# A nanobody on the helical face of a STAS domain

The surface this nanobody covers is mostly helical, with aromatic and aliphatic side chains set among serines, glutamines and a few charges. It belongs to the STAS domain of a STAS domain-containing protein from Rheinheimera. All structures and outcomes here are computed predictions, and none comes from an assay.

Target sequence: MSVQITPKADFLVVEFGHDLTIFTVRDCYEALKKLTSMTMEKVILDLSAVNDFDSSGVQLVLWVMQHHKDKNFTLTHSENPAVSRVFQLYSLDFTSDAAAI

Starting nanobody: QVQLQESGGGLVQAGGSLRLSCAASGNLSDLLAVGWYRQAPGKEREFVAAIFAFGLTKYADSVKGRFTISRDNAKNTVYLQMNSLKPEDTAVYYCASFFGDYWGQGTQVTVSS

Predicted structure:
């Protein structure tokens, strides 16, 4: 399972699987298109389970936030070493988002 | 929904250059990635190059250093600059969304020795 979207009371949780790479990003892309039909404004992108992450994963994360500008995205567990090393190569820092929920 | 249309193919001598264009009918930024594929007679279609919405590029090993993919958001167009062409680059070149949802009709590239 590459990604799972779970509705909560007033927000959505997007849980990525172990691999967020060129080999899985298509499945994630297709699943995340469903956010267009969902009315909740707050979305948590949960990276806690990610063990393998590459540049295409970065592209997907940036794309989903840009494509759904009507949503408020928060990344959690972006300090996960598998993920944070790759974000640092792109000069991206999402660690301040972790406290909000 | 996005429609893709290739142009710029033709006949060129080995060592020459061509630039292929892929014009999109929708907002190109709505696609996660756009790519070029090619198919020579009697062979399977193969990946050539792709460009993601935020600038990541990927190339097949056979074209690295010779081909450059780029995009122009203002013109809603993706380009494939092909340099140092070889006879084995002869194929029909297709522009496609990288994950295969939308395909162009193809443009012929022929490299003579």
């Amino acid at each position: 399972m590459s990604v799972q979207i779970t509705p909560k009371a007033d927000f959505l949780v997007v849980e990525f699987g172990h691999d967020l790479t060129i080999f899985t990003v298509r499945d994630c892309y297709e699943a995340l298109k469903k956010l267009t039909s969902m009315t909740m404004e707050k979305v948590i992108l949960d990276l806690s389970a990610v063990n393998d992450f590459d540049s295409s994963g970065v592209q997907l994360v940036l794309w989903v936030m840009q494509h759904h500008k009507d949503k408020n995205f928060t990344l959690t567990h972006s300090e996960n070493p598998a993920v944070s090393r790759v974000f640092q190569l792109y000069s991206l820092d999402f660690t301040s988002d972790a406290a909000a929920i | 929904q996005v429609q893709l249309q290739e142009s710029g193919g033709g006949l060129v001598q080995a060592g020459g250059s061509l630039r292929l264009s892929c014009a999109a009918s929708g907002n190109l930024s709505d696609l996660l990635a756009v790519g070029w594929y090619r198919q020579a007679p009697g062979k399977e279609r193969e990946f050539v190059a792709a460009i993601f919405a935020f600038g990541l590029t990927k190339y097949a090993d056979s074209v690295k250093g010779r081909f450059t993919i780029s995009r122009d958001n203002a013109k809603n167009t993706v380009y494939l600059q092909m340099n140092s062409l070889k006879p084995e680059d002869t194929a029909v070149y297709y522009c496609a969304s990288f994950f295969g949802d939308y395909w162009g009709q193809g443009t012929q590239v022929t490299v003579s020795s």

Numbering runs sequentially along each chain, without an antibody scheme. In the starting model, the binder's CDR1 loop sets L32 against target Y29, Q59, L60 and W63. CDR2 follows the target helix from S55 to Q66, while CDR3 reaches target I22, V25 and R26. Each variant is built on the best design so far and compared with it, and every replacement is in the binder.

## CDR1 and CDR2 around target W63

The first variant combines L31F and A33L, and predicted affinity decreases. Binder L31 originally grazes target Y29 and W63, and A33 has no steady contact. Both side chains grow, which might disturb the loop, but the variant has no reliable docked position to test that idea against.

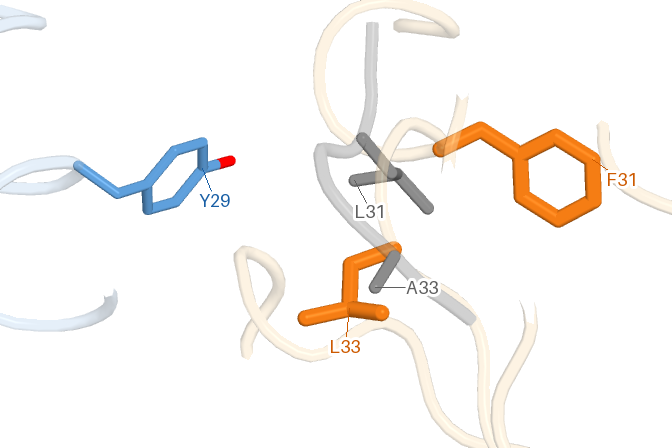
L31F and A33L overlaid on the earlier pose near target Y29, with old side chains gray, new ones orange and target residues blue. Throughout, dashed lines are the polar contacts of just the one model drawn; the text counts only contacts that most of the models share.

F54T is predicted to weaken binding. The phenylalanine lies against target L62, W63 and Q66 while its backbone hydrogen-bonds to Q59. With threonine, the binder cannot be placed confidently, perhaps because so short a side chain cannot cover that patch.

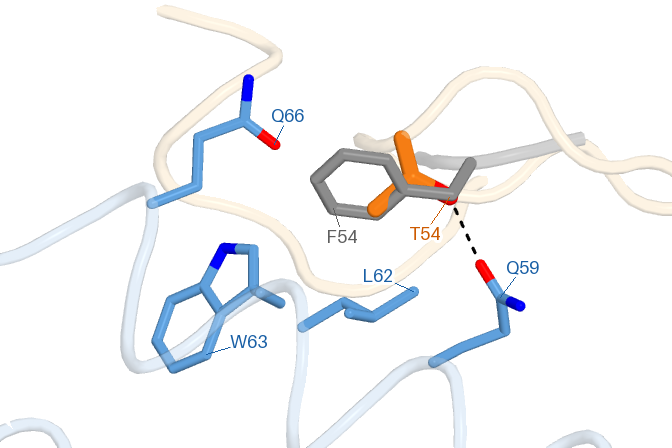
F54T with target Q59, L62, W63 and Q66.

A variant carrying L28I, A53I and K58Y outperforms in silico and becomes the best design so far. Position 28 stays clear of the target. Where alanine only brushed target Q59 and W63, I53 rests on the tryptophan, and Y58 reaches target I22, which the lysine did not. Binder F54 also settles against Q59. Added nonpolar contact is a plausible cause, though no replacement can be credited alone.

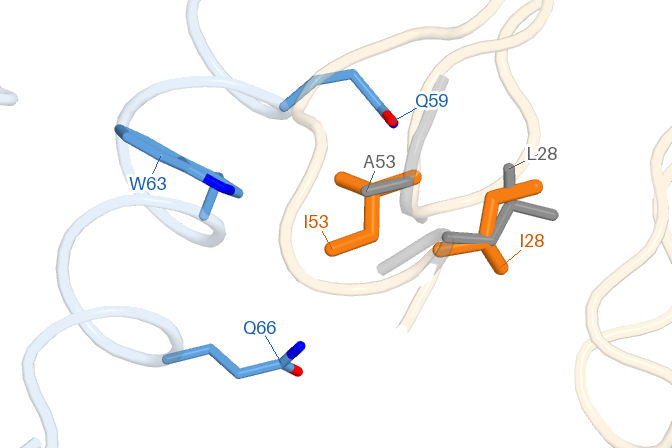
A53I and L28I with target Q59, W63 and Q66.

## CDR2 from target I22 to Q59

With L56M, predicted affinity decreases sharply. Leucine fits against target S55, S56 and Q59, whereas methionine yields no dependable model of the complex. Both are hydrophobic, so the site may prefer leucine's compact, branched shape to a longer, more flexible chain.

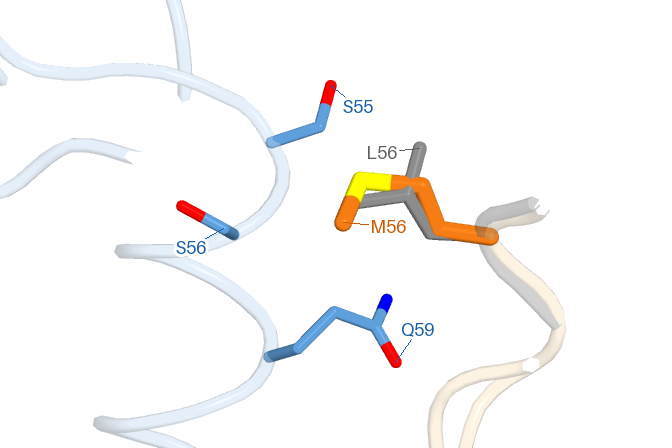
L56M with target S55, S56 and Q59.

Together, F52L, I53R and F54M are predicted to be very harmful. The original residues cover target I22, S56, Q59, L62 and W63, and without them the binding position becomes uncertain. The variant removes aromatic rings and puts a charge where isoleucine met tryptophan, and any of these changes could be responsible.

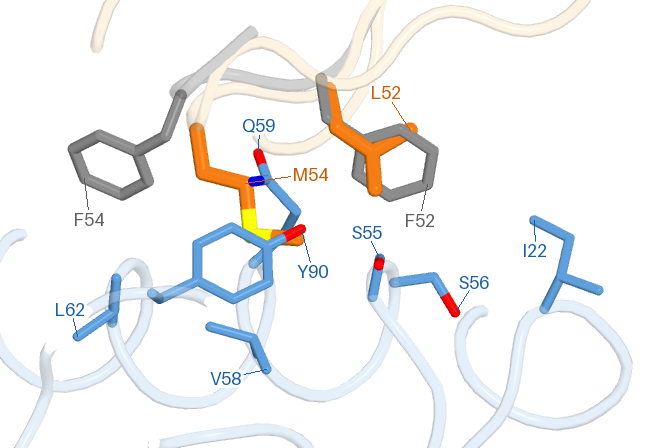
F54M and F52L overlaid on the earlier pose, with target I22, S55, S56, V58, Q59, L62 and Y90.

The L31V and Y58F variant is expected to be a weaker binder. V31 still skims target W63 but no longer Y29, and F58 keeps the contact with target I22 despite lacking a hydroxyl. Nearby, binder D30 leaves target H67. These small differences do not clearly explain the result.

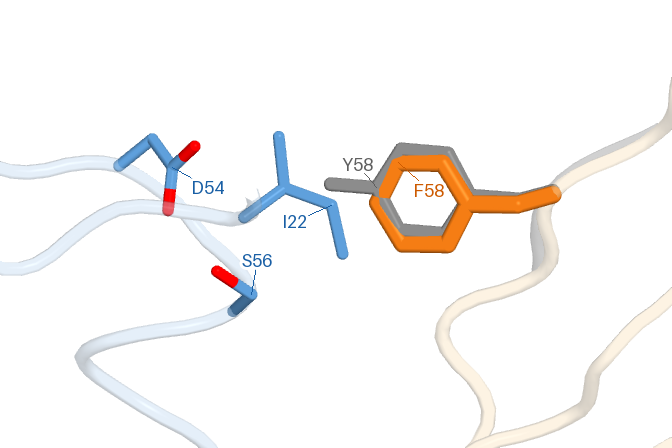
Y58F with target I22, D54 and S56.

The combination of S29N, F52Y and I53L underperforms in silico. N29 touches target W63 and Q66 as lightly as serine did, and L53 stays on W63. Binder Y52 and Y58 both form new hydrogen bonds to target S56, but position 52 loses target I22. A hydrogen bond partly just replaces one made with water, so it may be poor compensation for lost nonpolar contact.

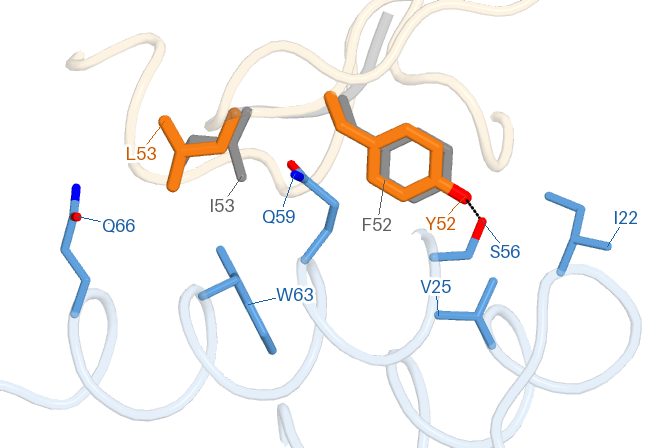
F52Y and I53L with target I22, V25, S56, Q59, W63 and Q66.

## The flanks at target Q66 and Y29

Pairing F54Y with F98N is predicted to strengthen binding greatly, and both are carried forward. Y54 retains the backbone bond to target Q59 and the contacts with Q59 and L62, and adds a hydrogen bond to Q66. In CDR3, F98 only grazed target I22, whereas N98 lies against target Y29 and hydrogen-bonds to it. Binder D101 also moves against Y29, while D30 leaves target H67. Here polar bonds arrive with packing largely preserved, which may explain the gain, although the replacements' separate shares are unknown.

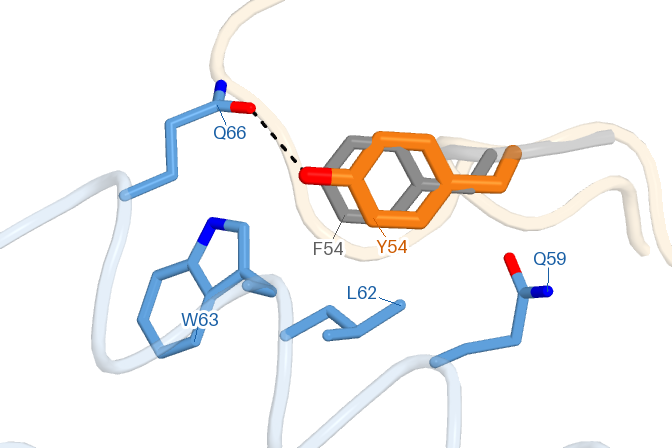
F54Y with target Q59, L62, W63 and Q66.

A33L alone is predicted to be helpful and joins the best design so far. Neither alanine nor leucine steadily touches the target, and binder F52 even loses a contact with target V25. The contacts offer no explanation, though leucine might support the loops from within. This makes L31F the likelier problem in the first variant, bearing in mind that the surrounding design has changed.

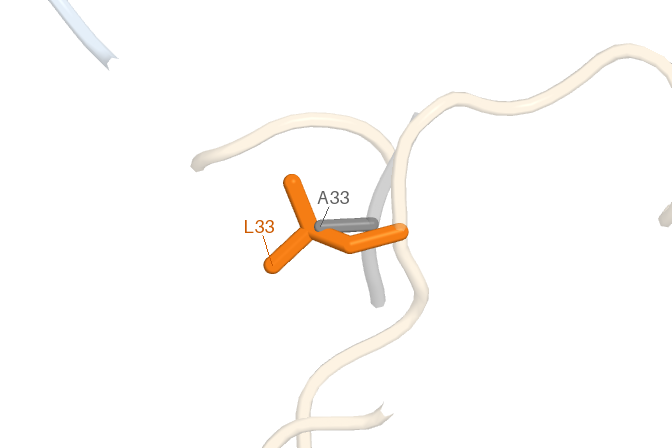
A33L, with no target residue close enough to be drawn.

## Side chains along the target's W63 helix

Predicted affinity decreases when I53L is combined with Y58T. L53 still meets target W63 and T58 still meets target I22, so the partners are unchanged. Threonine offers less surface than tyrosine, and leucine branches differently from isoleucine, so either could loosen the fit.

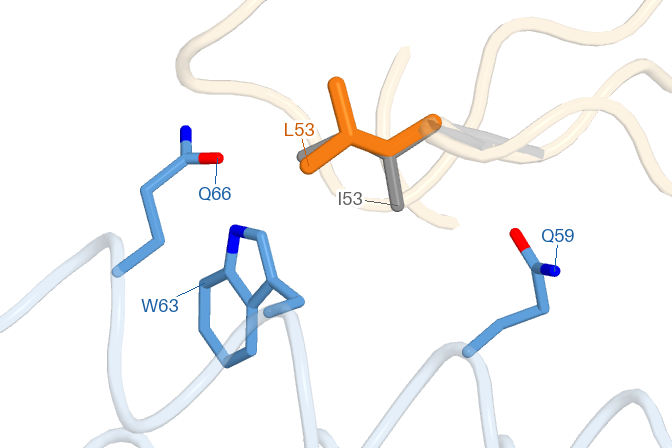
I53L with target Q59, W63 and Q66.

L32F is predicted to be harmful. The ring keeps leucine's contacts with target Y29, Q59, L60 and W63 and extends to V25, but its surroundings rearrange. The backbone bonds from binder S29 to target Q66 and from binder D30 to target W63 disappear, as does the packing of binder D101 against Y29. In exchange, binder L31 bonds to W63 through the backbone, Y54 touches W63 and D30 touches target H67. The extra bulk seems to push CDR1 into a less favorable arrangement.

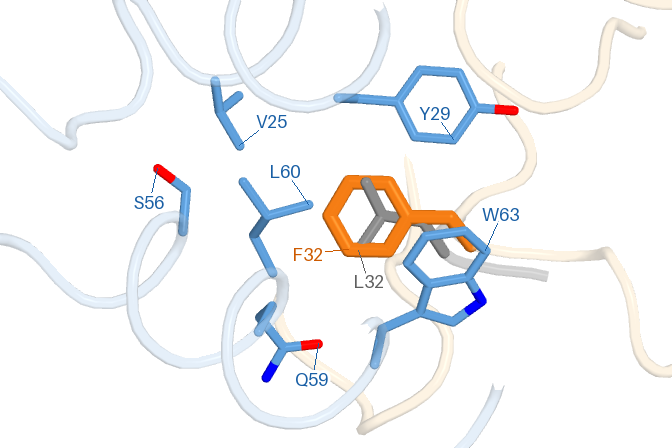
L32F with target V25, Y29, S56, Q59, L60 and W63.

With D30E and L32Y, the design is expected to be a much weaker binder. Y32 keeps leucine's partners and hydrogen-bonds to the backbone of target S56. E30 rests against target H67, and the backbone bond to W63 passes to binder L31. Binder S29 loses its bond to target Q66, and both F52 and L56 come away from target Q59. Crowding by a ring at position 32 is again plausible, though D30E may contribute.

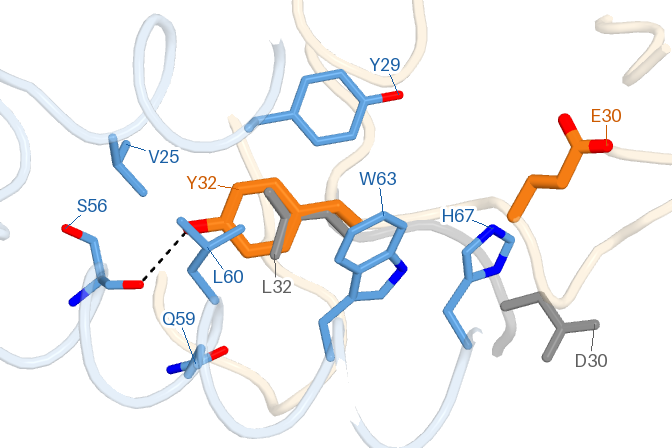
L32Y and D30E with target V25, Y29, S56, Q59, L60, W63 and H67.

I53N underperforms by a wide margin in silico. Isoleucine leans on target W63, but asparagine makes only glancing contact with Q59, and the bond from binder S29 to target Q66 goes too. This lone replacement suggests that the tryptophan needs a nonpolar partner here.

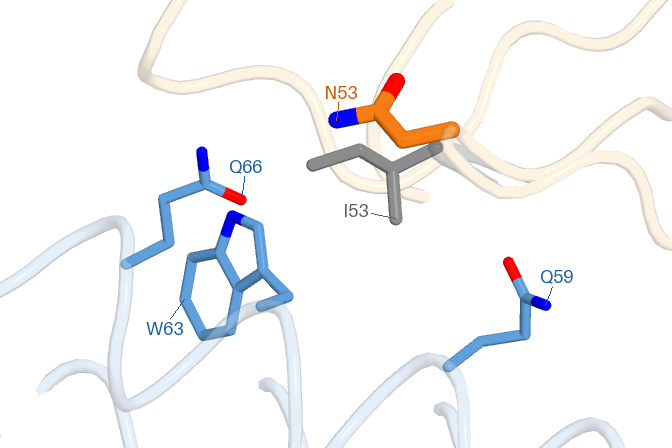
I53N with target Q59, W63 and Q66.

Combining I53Y, Y54H and L56N is predicted to weaken binding severely. Y53 gives up target W63 and just brushes Q59. H54 holds on to Q59 but loses target L62 and the bond to Q66. N56 trades leucine's packing for hydrogen bonds to target S55 and Q59. Binder D30 gains a bond to target H67, while S29 loses its own to Q66. The new polar contacts apparently cannot make up for the lost packing.

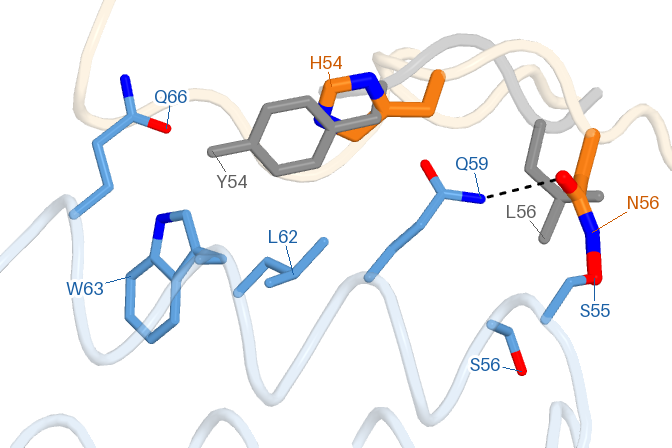
Y54H and L56N with target S55, S56, Q59, L62, W63 and Q66.

## Binder position 52 and CDR3

F52T brings a large decrease in predicted affinity. Phenylalanine spans target I22, S56 and Q59, whereas threonine keeps only S56 and hydrogen-bonds to S55. The whole binder shifts: I53 moves from target W63 to Q59, Y54 and S29 lose their backbone bonds, and D30 bonds to target H67. The ring therefore appears to help seat its neighbors.

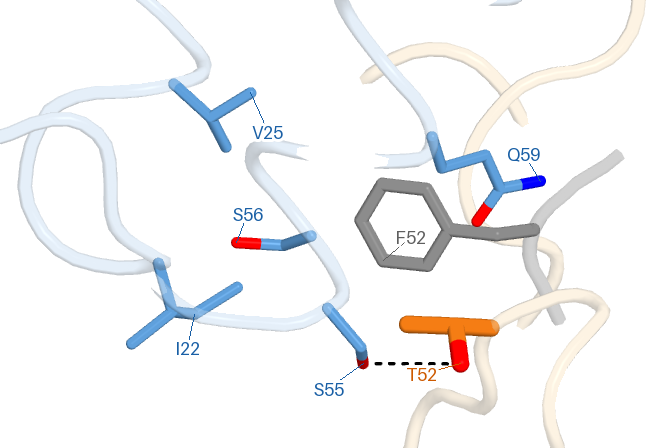
F52T with target I22, V25, S56, Q59 and S55.

The variant with F52L, N98L and D101G is predicted to be far more weakly bound, with no trustworthy docking. It removes the F52 ring, the side chains that hydrogen-bond to target Y29, and the salt bridge from binder D101 to target K33. Relieving the likely repulsion between D101 and target E30 seems insufficient to offset those losses.

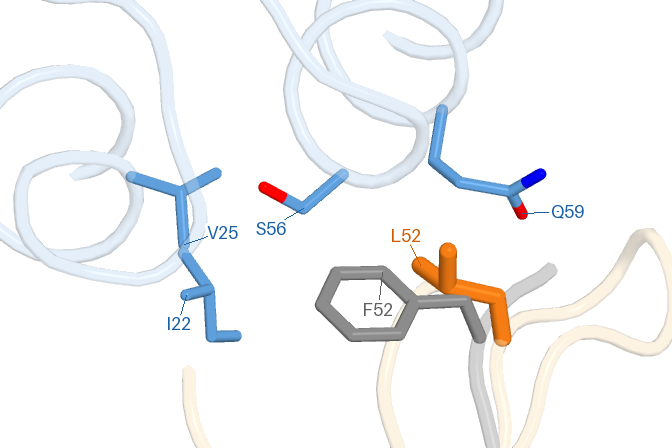
F52L overlaid on the earlier pose, with target I22, V25, S56 and Q59.

## What this target wants from a binder

The best design overall carries L28I, A33L, A53I, F54Y, K58Y and F98N. Its interface is modelled with confidence, and it is expected to be a much stronger binder than the starting nanobody.

Final nanobody: QVQLQESGGGLVQAGGSLRLSCAASGNISDLLLVGWYRQAPGKEREFVAAIFIYGLTYYADSVKGRFTISRDNAKNTVYLQMNSLKPEDTAVYYCASNFGDYWGQGTQVTVSS

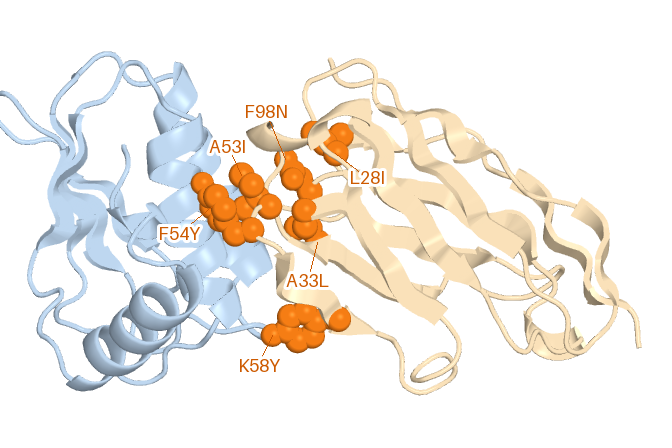
The final complex, with the target pale blue, the binder pale orange and side chains that differ from the start as orange spheres.

The predictions favor a closely fitted nonpolar center: binder L32 among target Y29, Q59, L60 and W63, F52 across I22, S56 and Q59, I53 on W63, and L56 beside S55, S56 and Q59. Away from the interface, they prefer leucine to alanine at binder position 33.

Around that center, the favored design uses side chains that combine packing with polar bonds. Binder Y54 covers target L62 and bonds to Q66, while N98 and D101 engage target Y29, with D101 also pairing with K33. Binder Y58 covers target I22, and F99 covers V25, R26 and Y29. Support for these individual choices is less direct, since Y54, Y58 and N98 arrived with other replacements, D101 was never changed alone and F99 was never changed at all.

The predictions argue against rings at binder position 32, threonine at 52 or 54, asparagine at 53 and methionine at 56. More broadly, they disfavor hydrogen bonds gained at the expense of packing.